Designing a minibinder against UPF0248 protein HZB03_02475

A surface that mixes greasy side chains with acidic groups poses an awkward problem: a binder has to cover the former without stranding the latter away from water and hydrogen-bond partners. That was the task for a 94-residue minibinder aimed at UPF0248 protein HZB03_02475, from a Candidatus Woesearchaeota archaeon. All structures and binding changes here were computed, and none was measured.

Target sequence: MQPIRELLSKIMWDPNENPELYSIFYLDRIKNKLAEVTFEDIISISENFMLITHDDEQVDIPLHRVREVRCEGKLIWQRPKSEMD

Starting binder: DENEEEEFEEFMALFLMIAKAMLKDEDDYRVFLEGGNLHIEVDGASITIDMRRIFRQLREFLERVGGGDPEMMERMLKRFLRRLIRRLRRRRRQ

Folding the sequences together gives this model.
Amino acid sequence: MQPIRELLSKIMWDPNENPELYSIFYLDRIKNKLAEVTFEDIISISENFMLITHDDEQVDIPLHRVREVRCEGKLIWQRPKSEMD
Amino acid sequence: DENEEEEFEEFMALFLMIAKAMLKDEDDYRVFLEGGNLHIEVDGASITIDMRRIFRQLREFLERVGGGDPEMMERMLKRFLRRLIRRLRRRRRQ
């Protein structure tokens, strides 16, 4: 399975990718449910974090909280159950 | 590494140039570098970008794919900035 960091970095930077087609779903530990972010709101992808804009603030989301990535609504990446918190 | 710092300075200059070109027709905008951060403001909406974080991320990607010619770099930066500027314009309207 492709590492999530490499997938997100490719979508962000590869000229042949269209970031507008992708949605990222991560665990919001405060609300204890999945939250959606799109590349419109993602500023950068580092080794262990994605930096997003949320309510006019910049917030680092740990990549291990990412659960799903969808392209045009179709699941293309899912965290294996063995790697879930 | 002196070569890496030269590359970083060139990256910042290119990034700034492209951002200004994309915003040249806006009535109320500012784009400037301060302390390694790029600030983009459009009609009251703003974003601050840590240029060193973006530079490291871009270099990592290019090393992975074996690319990095100037034309590819410019296309990647234009795509990145177009996405961010589009978001800023939407926030301005809301």

Each step mutated the current lead and was compared with it.

Step 1. Q57D changed a glutamine in the binder's second helix that hydrogen-bonded to target Trp13 and the Ile45 backbone, and touched Ser44. The predicted binding outlook was strongly positive, and this became the current lead. Asp57 kept those hydrogen bonds and added one to target Ser9. A short carboxylate probably suited this cluster of donors better than the longer amide.

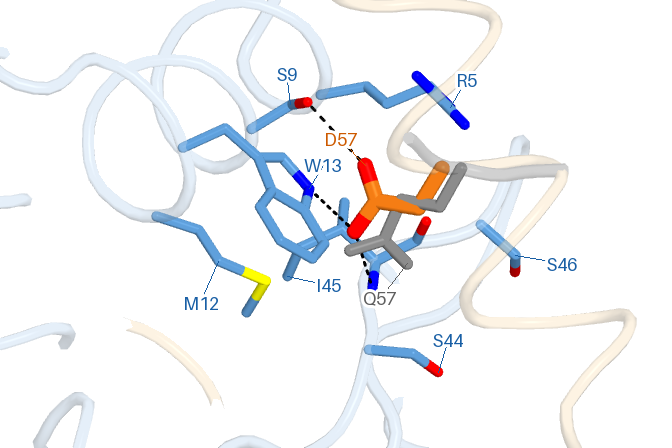
Q57D near target Ser9, Trp13 and Ile45, with the old side chain gray, the new one orange and target residues blue. In every panel, a dashed line is a polar contact in that particular model; the text counts only contacts that most of the models share.

Step 2. F61E and F80L replaced two binder rings: Phe61 lay against target Lys10, Trp13 and Asp14, and Phe80, in the third helix, against Trp13. The substitutions reduced predicted affinity and were dropped. Glu61 gained a salt bridge to target Arg5 and a hydrogen bond to Ser9, but left Lys10 and Asp14. Both new residues still reached Trp13, while binder Ile54 lost it. Poorer coverage of the tryptophan may have outweighed the polar gains, though neither mutation could be blamed individually.

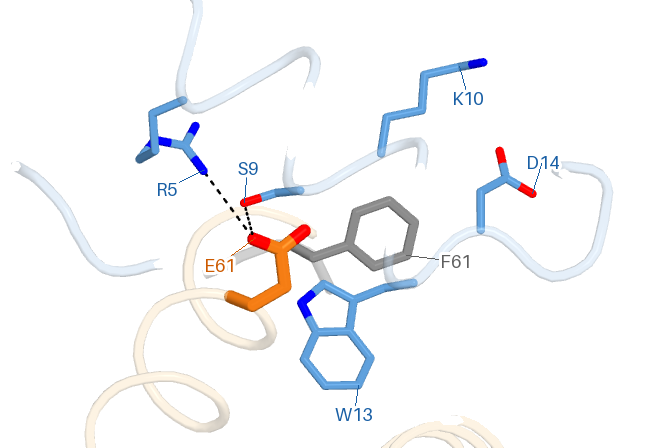
F61E beside target Arg5, Ser9, Lys10, Trp13 and Asp14.

Step 3. R83M altered a third-helix arginine that hydrogen-bonded to the backbone of target Phe39 and touched Phe39 and Glu40. In silico, affinity stayed about the same, so the current lead stood. Met83 rested on target Pro19 and Phe39, apparently trading a hydrogen bond for nonpolar contact of similar value. Binder Asp57 also lost its bond to target Ser9, suggesting that this bond was not the whole explanation for step 1.

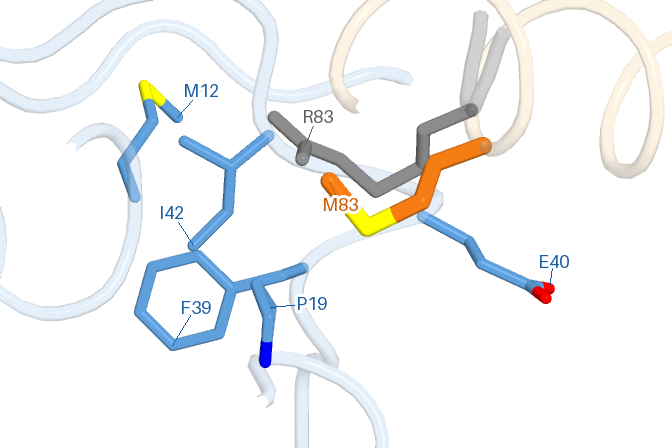
R83M near target Pro19, Phe39 and Glu40.

Step 4. R87H replaced the arginine one turn further along, which touched target Glu40 and formed a salt bridge with Asp41. The mutant was predicted to come out level with the current lead and was not kept. His87 contacted target Thr53 instead, while binder Arg90 picked up Asp41, possibly covering the loss.

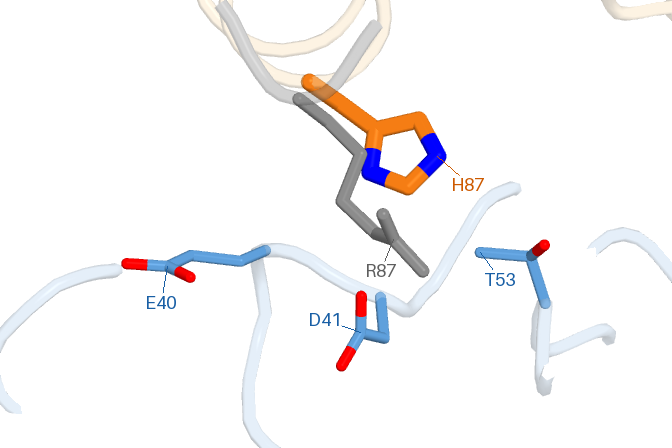
R87H with target Glu40, Asp41 and Thr53.

Step 5. F61Y and F80Y added hydroxyls to the binder rings flanking target Trp13, of which Phe61 also met Lys10 and Asp14. Relative to the current lead, the modelled interaction was stronger, and both were carried forward. Tyr61 kept the same neighbors. Tyr80 held Trp13, gained target Met12 and hydrogen-bonded to the Ile43 backbone. Keeping the ring while satisfying a backbone group was a plausible source of the gain, but neither tyrosine was tried alone.

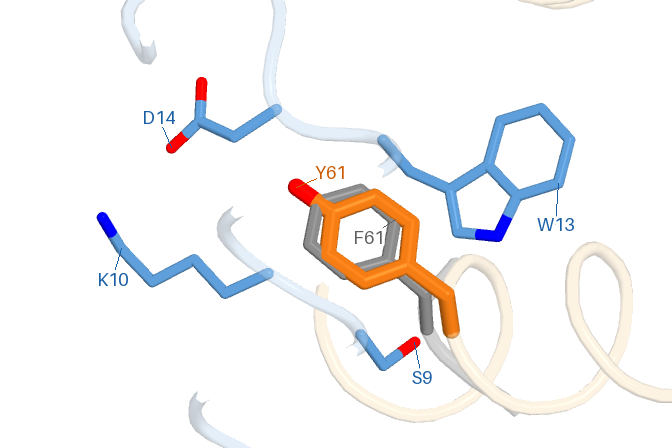
F61Y alongside target Lys10, Trp13 and Asp14.

Step 6. R56E, E60M and R83M came together. Binder Arg56 had no lasting target contact, Glu60 formed a salt bridge with target Arg5, and Arg83 bonded to the Phe39 backbone. The computed outlook was neutral, and none was kept. Glu56 stayed clear of the target, Met60 moved to target Ser46, and Met83 met Pro19 and Phe39. Either the Arg5 salt bridge was worth little or the other changes offset its loss.

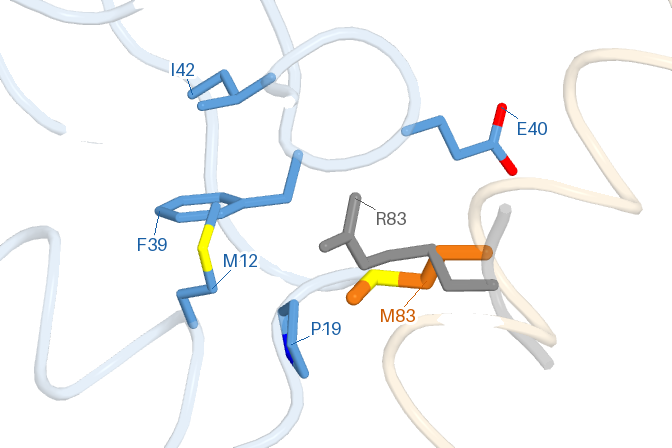
R83M near target Met12, Pro19 and Phe39.

Step 7. M76Y and R87F changed two third-helix residues: Met76 touched target Trp13, and Arg87 engaged Glu40, Asp41 and Thr53. The substitutions were neutral for predicted affinity and were set aside. Tyr76 reached target Pro15 as well as Trp13, while Phe87 kept only contact with Thr53. The added aromatic surface brought no evident net benefit.

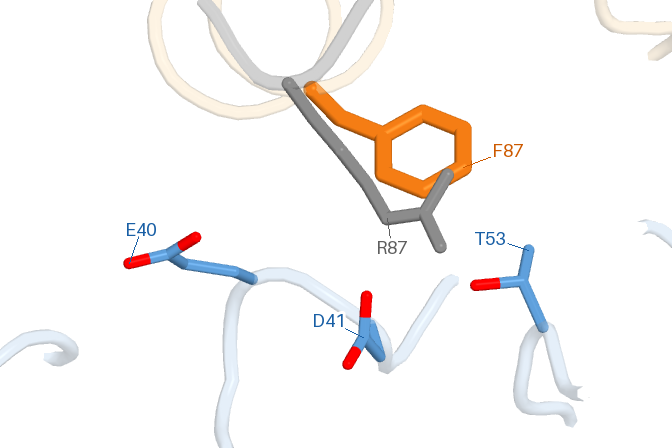
R87F beside target Glu40, Asp41 and Thr53.

Step 8. R87S shortened that same arginine, with its salt bridge to target Asp41 and hydrogen bond to Thr53. In silico, affinity was essentially unchanged, and arginine stayed. Ser87 hydrogen-bonded to target Asp41 and the Glu40 backbone. With histidine and phenylalanine also tolerated, the position seemed undemanding, perhaps because water competed for these acids.

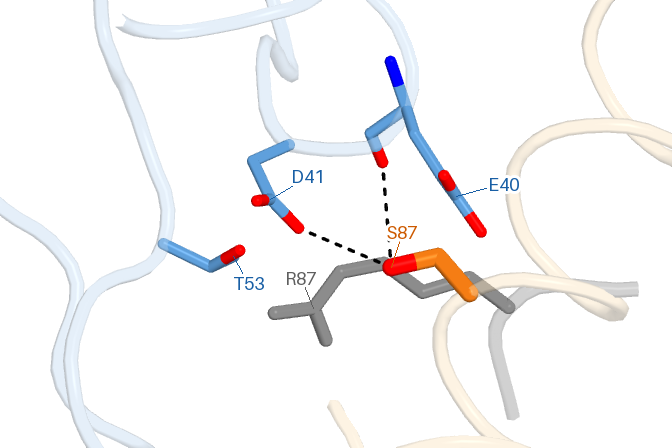
R87S with target Glu40, Asp41 and Thr53.

Step 9. R83M was tried alone on the tyrosine-bearing lead, where Arg83 still bonded to the backbone of target Phe39. It was expected to finish level with the current lead and was not adopted. Met83 kept nonpolar contact with Phe39, and binder Arg79 gained hydrogen bonds to the target Ile11 and Met12 backbones. These may have balanced the lost bond.

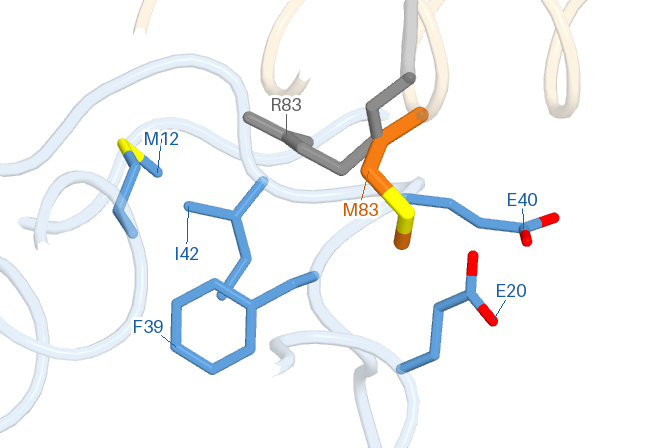
R83M near target Met12, Phe39 and Glu40.

Step 10. I54V, R79K and R83M were combined. Binder Ile54 touched target Trp13 and Ile43, Arg79 touched Pro15 and bonded to the Asp14 and Glu17 backbones, and Arg83 bonded to the Phe39 backbone. Relative to the current lead, predicted binding was stronger, and all three were kept. Lys79 hydrogen-bonded to the backbones of target Ile11, Met12, Asp14 and Glu17, and lay along Met12, Trp13 and Pro19. Met83 spread across target Pro19, Glu20, Phe39 and Glu40, while Val54 retained only Trp13. A compact ammonium group probably fitted the carbonyls at the end of the target helix well. Since R83M alone had been neutral, the gain seemed to need one or both of its partners, but lysine's share was not isolated.

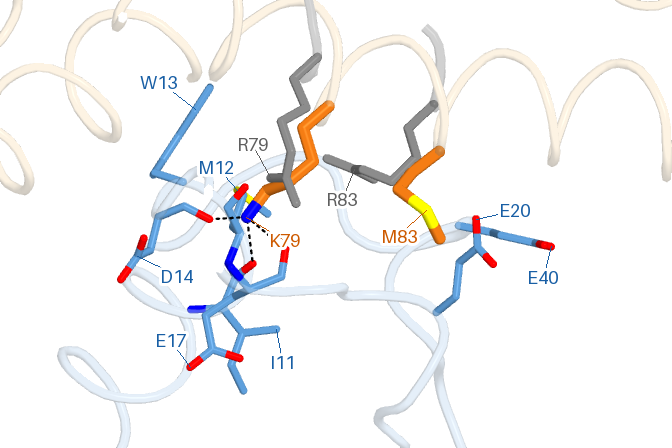
R79K and R83M among target Ile11, Met12, Asp14, Glu17, Glu20 and Glu40.

Step 11. R75I replaced a third-helix arginine resting against target Pro15. The predicted outlook was neutral, and the current lead stood. Ile75 made the same contact, which presumably needed only a stretch of hydrocarbon.

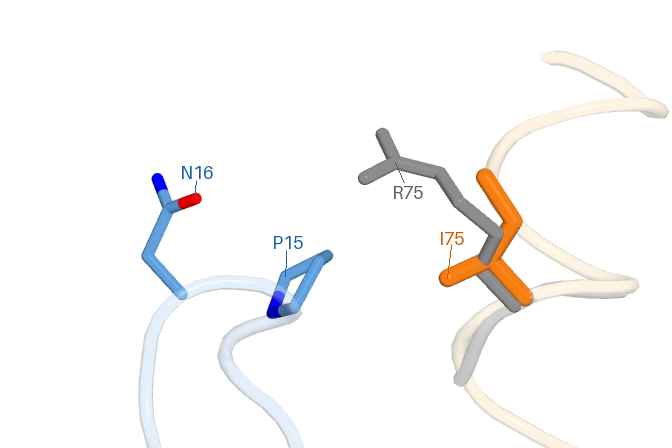
R75I next to target Pro15 and Asn16.

Step 12. R53H changed a second-helix arginine that lay against target Leu51 and formed a salt bridge with Asp60. The substitution lowered computed affinity and was discarded. His53 lost both partners and only grazed target Ser44, while binder Leu77 lost contact with Trp13. Histidine apparently offered little in exchange for these losses.

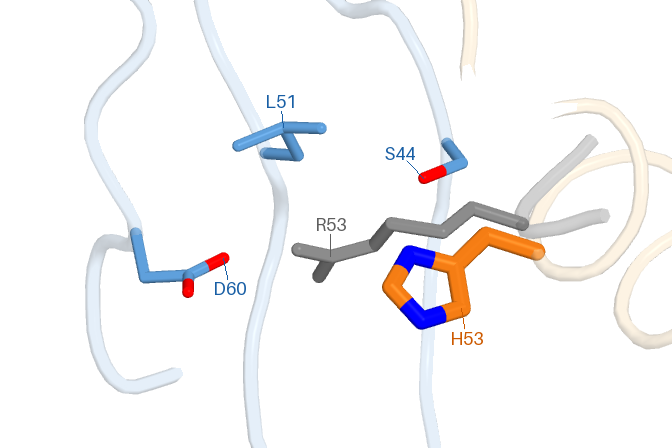
R53H near target Ser44, Leu51 and Asp60.

Step 13. R53V, E60M and R87S replaced binder Arg53 (paired with target Asp60), Glu60 (just brushing Arg5) and Arg87 (paired with Asp41). In silico, affinity held roughly steady, and none was carried forward. Val53 touched target Ser46, Met60 lay against Arg5, and Ser87 hydrogen-bonded to Asp41. Binder Asp57 gained a salt bridge to target Arg5 but loosened its hold on Trp13 and Ile45. The Asp60 salt bridge thus looked replaceable: the previous penalty may have reflected histidine's fit, or a loss that was compensated here.

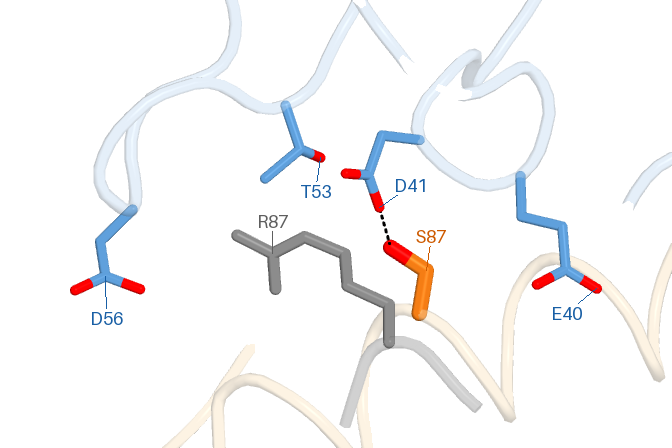
R87S near target Glu40, Asp41, Thr53 and Asp56.

Step 14. L58D, Y61Q and R75W changed binder Leu58, which touched target Trp13, Tyr61, which covered Lys10, Trp13 and Asp14, and Arg75, which met Pro15. The mutant was predicted to fall far behind the current lead and was dropped. Asp58 hydrogen-bonded to target Trp13, Gln61 touched only Ser9, and Trp75 found no stable partner. Binder Asp57 lost its bonds to target Ser9 and Trp13. Putting polar groups in place of the tryptophan's nonpolar cover probably disrupted this region, although the mutations could not be separated.

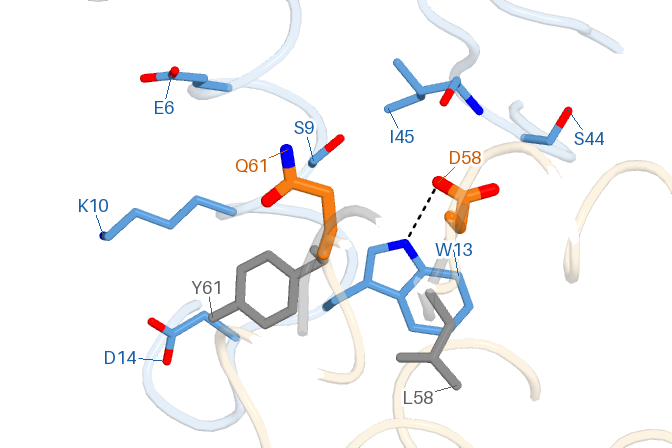
Y61Q and L58D around target Ser9, Lys10, Trp13 and Asp14.

Step 15. I47V trimmed a residue in the binder's third strand that only skimmed target Ile43, Thr53 and Gln58. Relative to the current lead, the modelled interaction was neither stronger nor weaker, and isoleucine stayed. Val47 still brushed target Gln58, and the marginal contacts lost had probably contributed little.

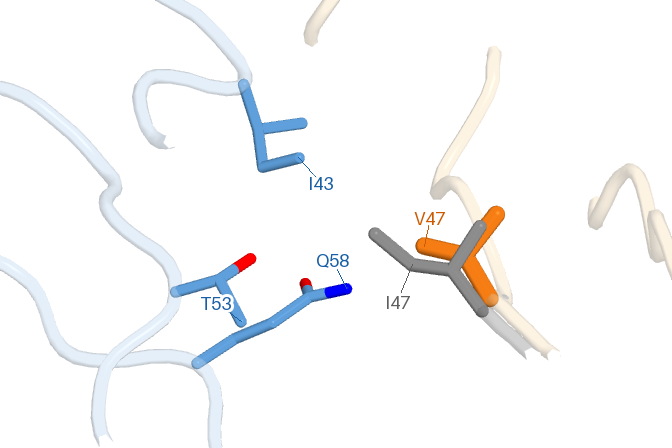
I47V near target Ile43, Thr53 and Gln58.

Step 16. T48I and V65I changed binder Thr48, a strand residue whose backbone bonded to target Gln58, and Val65, a second-helix residue without lasting target contact. The computed outlook was neutral, and neither was kept. Ile48 preserved the bond, as was reasonable for a main-chain interaction, and Ile65 remained off the interface.

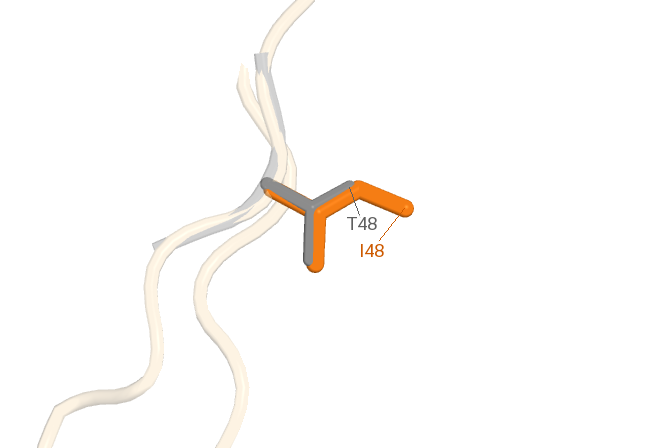
T48I, with no target residue close enough to be drawn.

The best design overall came from step 10 and carried I54V, Q57D, F61Y, R79K, F80Y and R83M. Its interface was confidently modelled, and its predicted binding was far better than the starting design's.

Final binder: DENEEEEFEEFMALFLMIAKAMLKDEDDYRVFLEGGNLHIEVDGASITIDMRRVFRDLREYLERVGGGDPEMMERMLKKYLRMLIRRLRRRRRQ

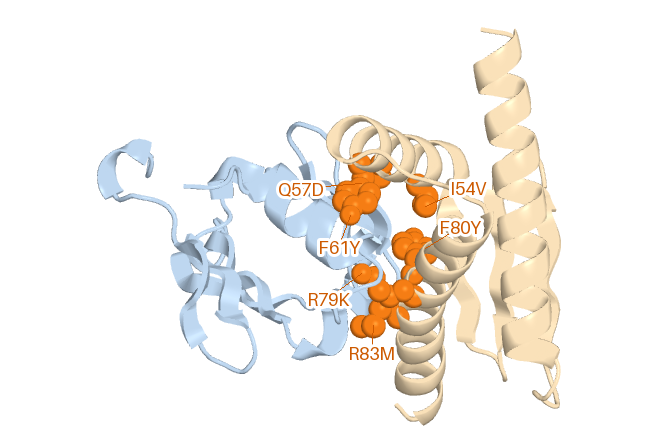
The final complex, with the target pale blue, the binder pale orange and side chains that differ from the start as orange spheres.

The predictions favored an interface built around target Trp13, with nonpolar cover from binder Val54, Leu58, Met76 and Leu77 and tyrosines at 61 and 80, the latter also bonding to the target Ile43 backbone. The clearest single preference was aspartate at binder position 57, hydrogen-bonding to target Ser9, Trp13 and Ile45. Lysine at 79, facing the target's backbone carbonyls, and methionine at 83, over Pro19 and Phe39, were favored as part of a set with Val54.

Binder positions 47, 48 and 87 tolerated the changes tried, and isoleucine served as well as arginine at 75. The predictions argued against histidine at 53 and, above all, against combinations that stripped rings or nonpolar side chains from around target Trp13, even when new polar contacts formed in their place.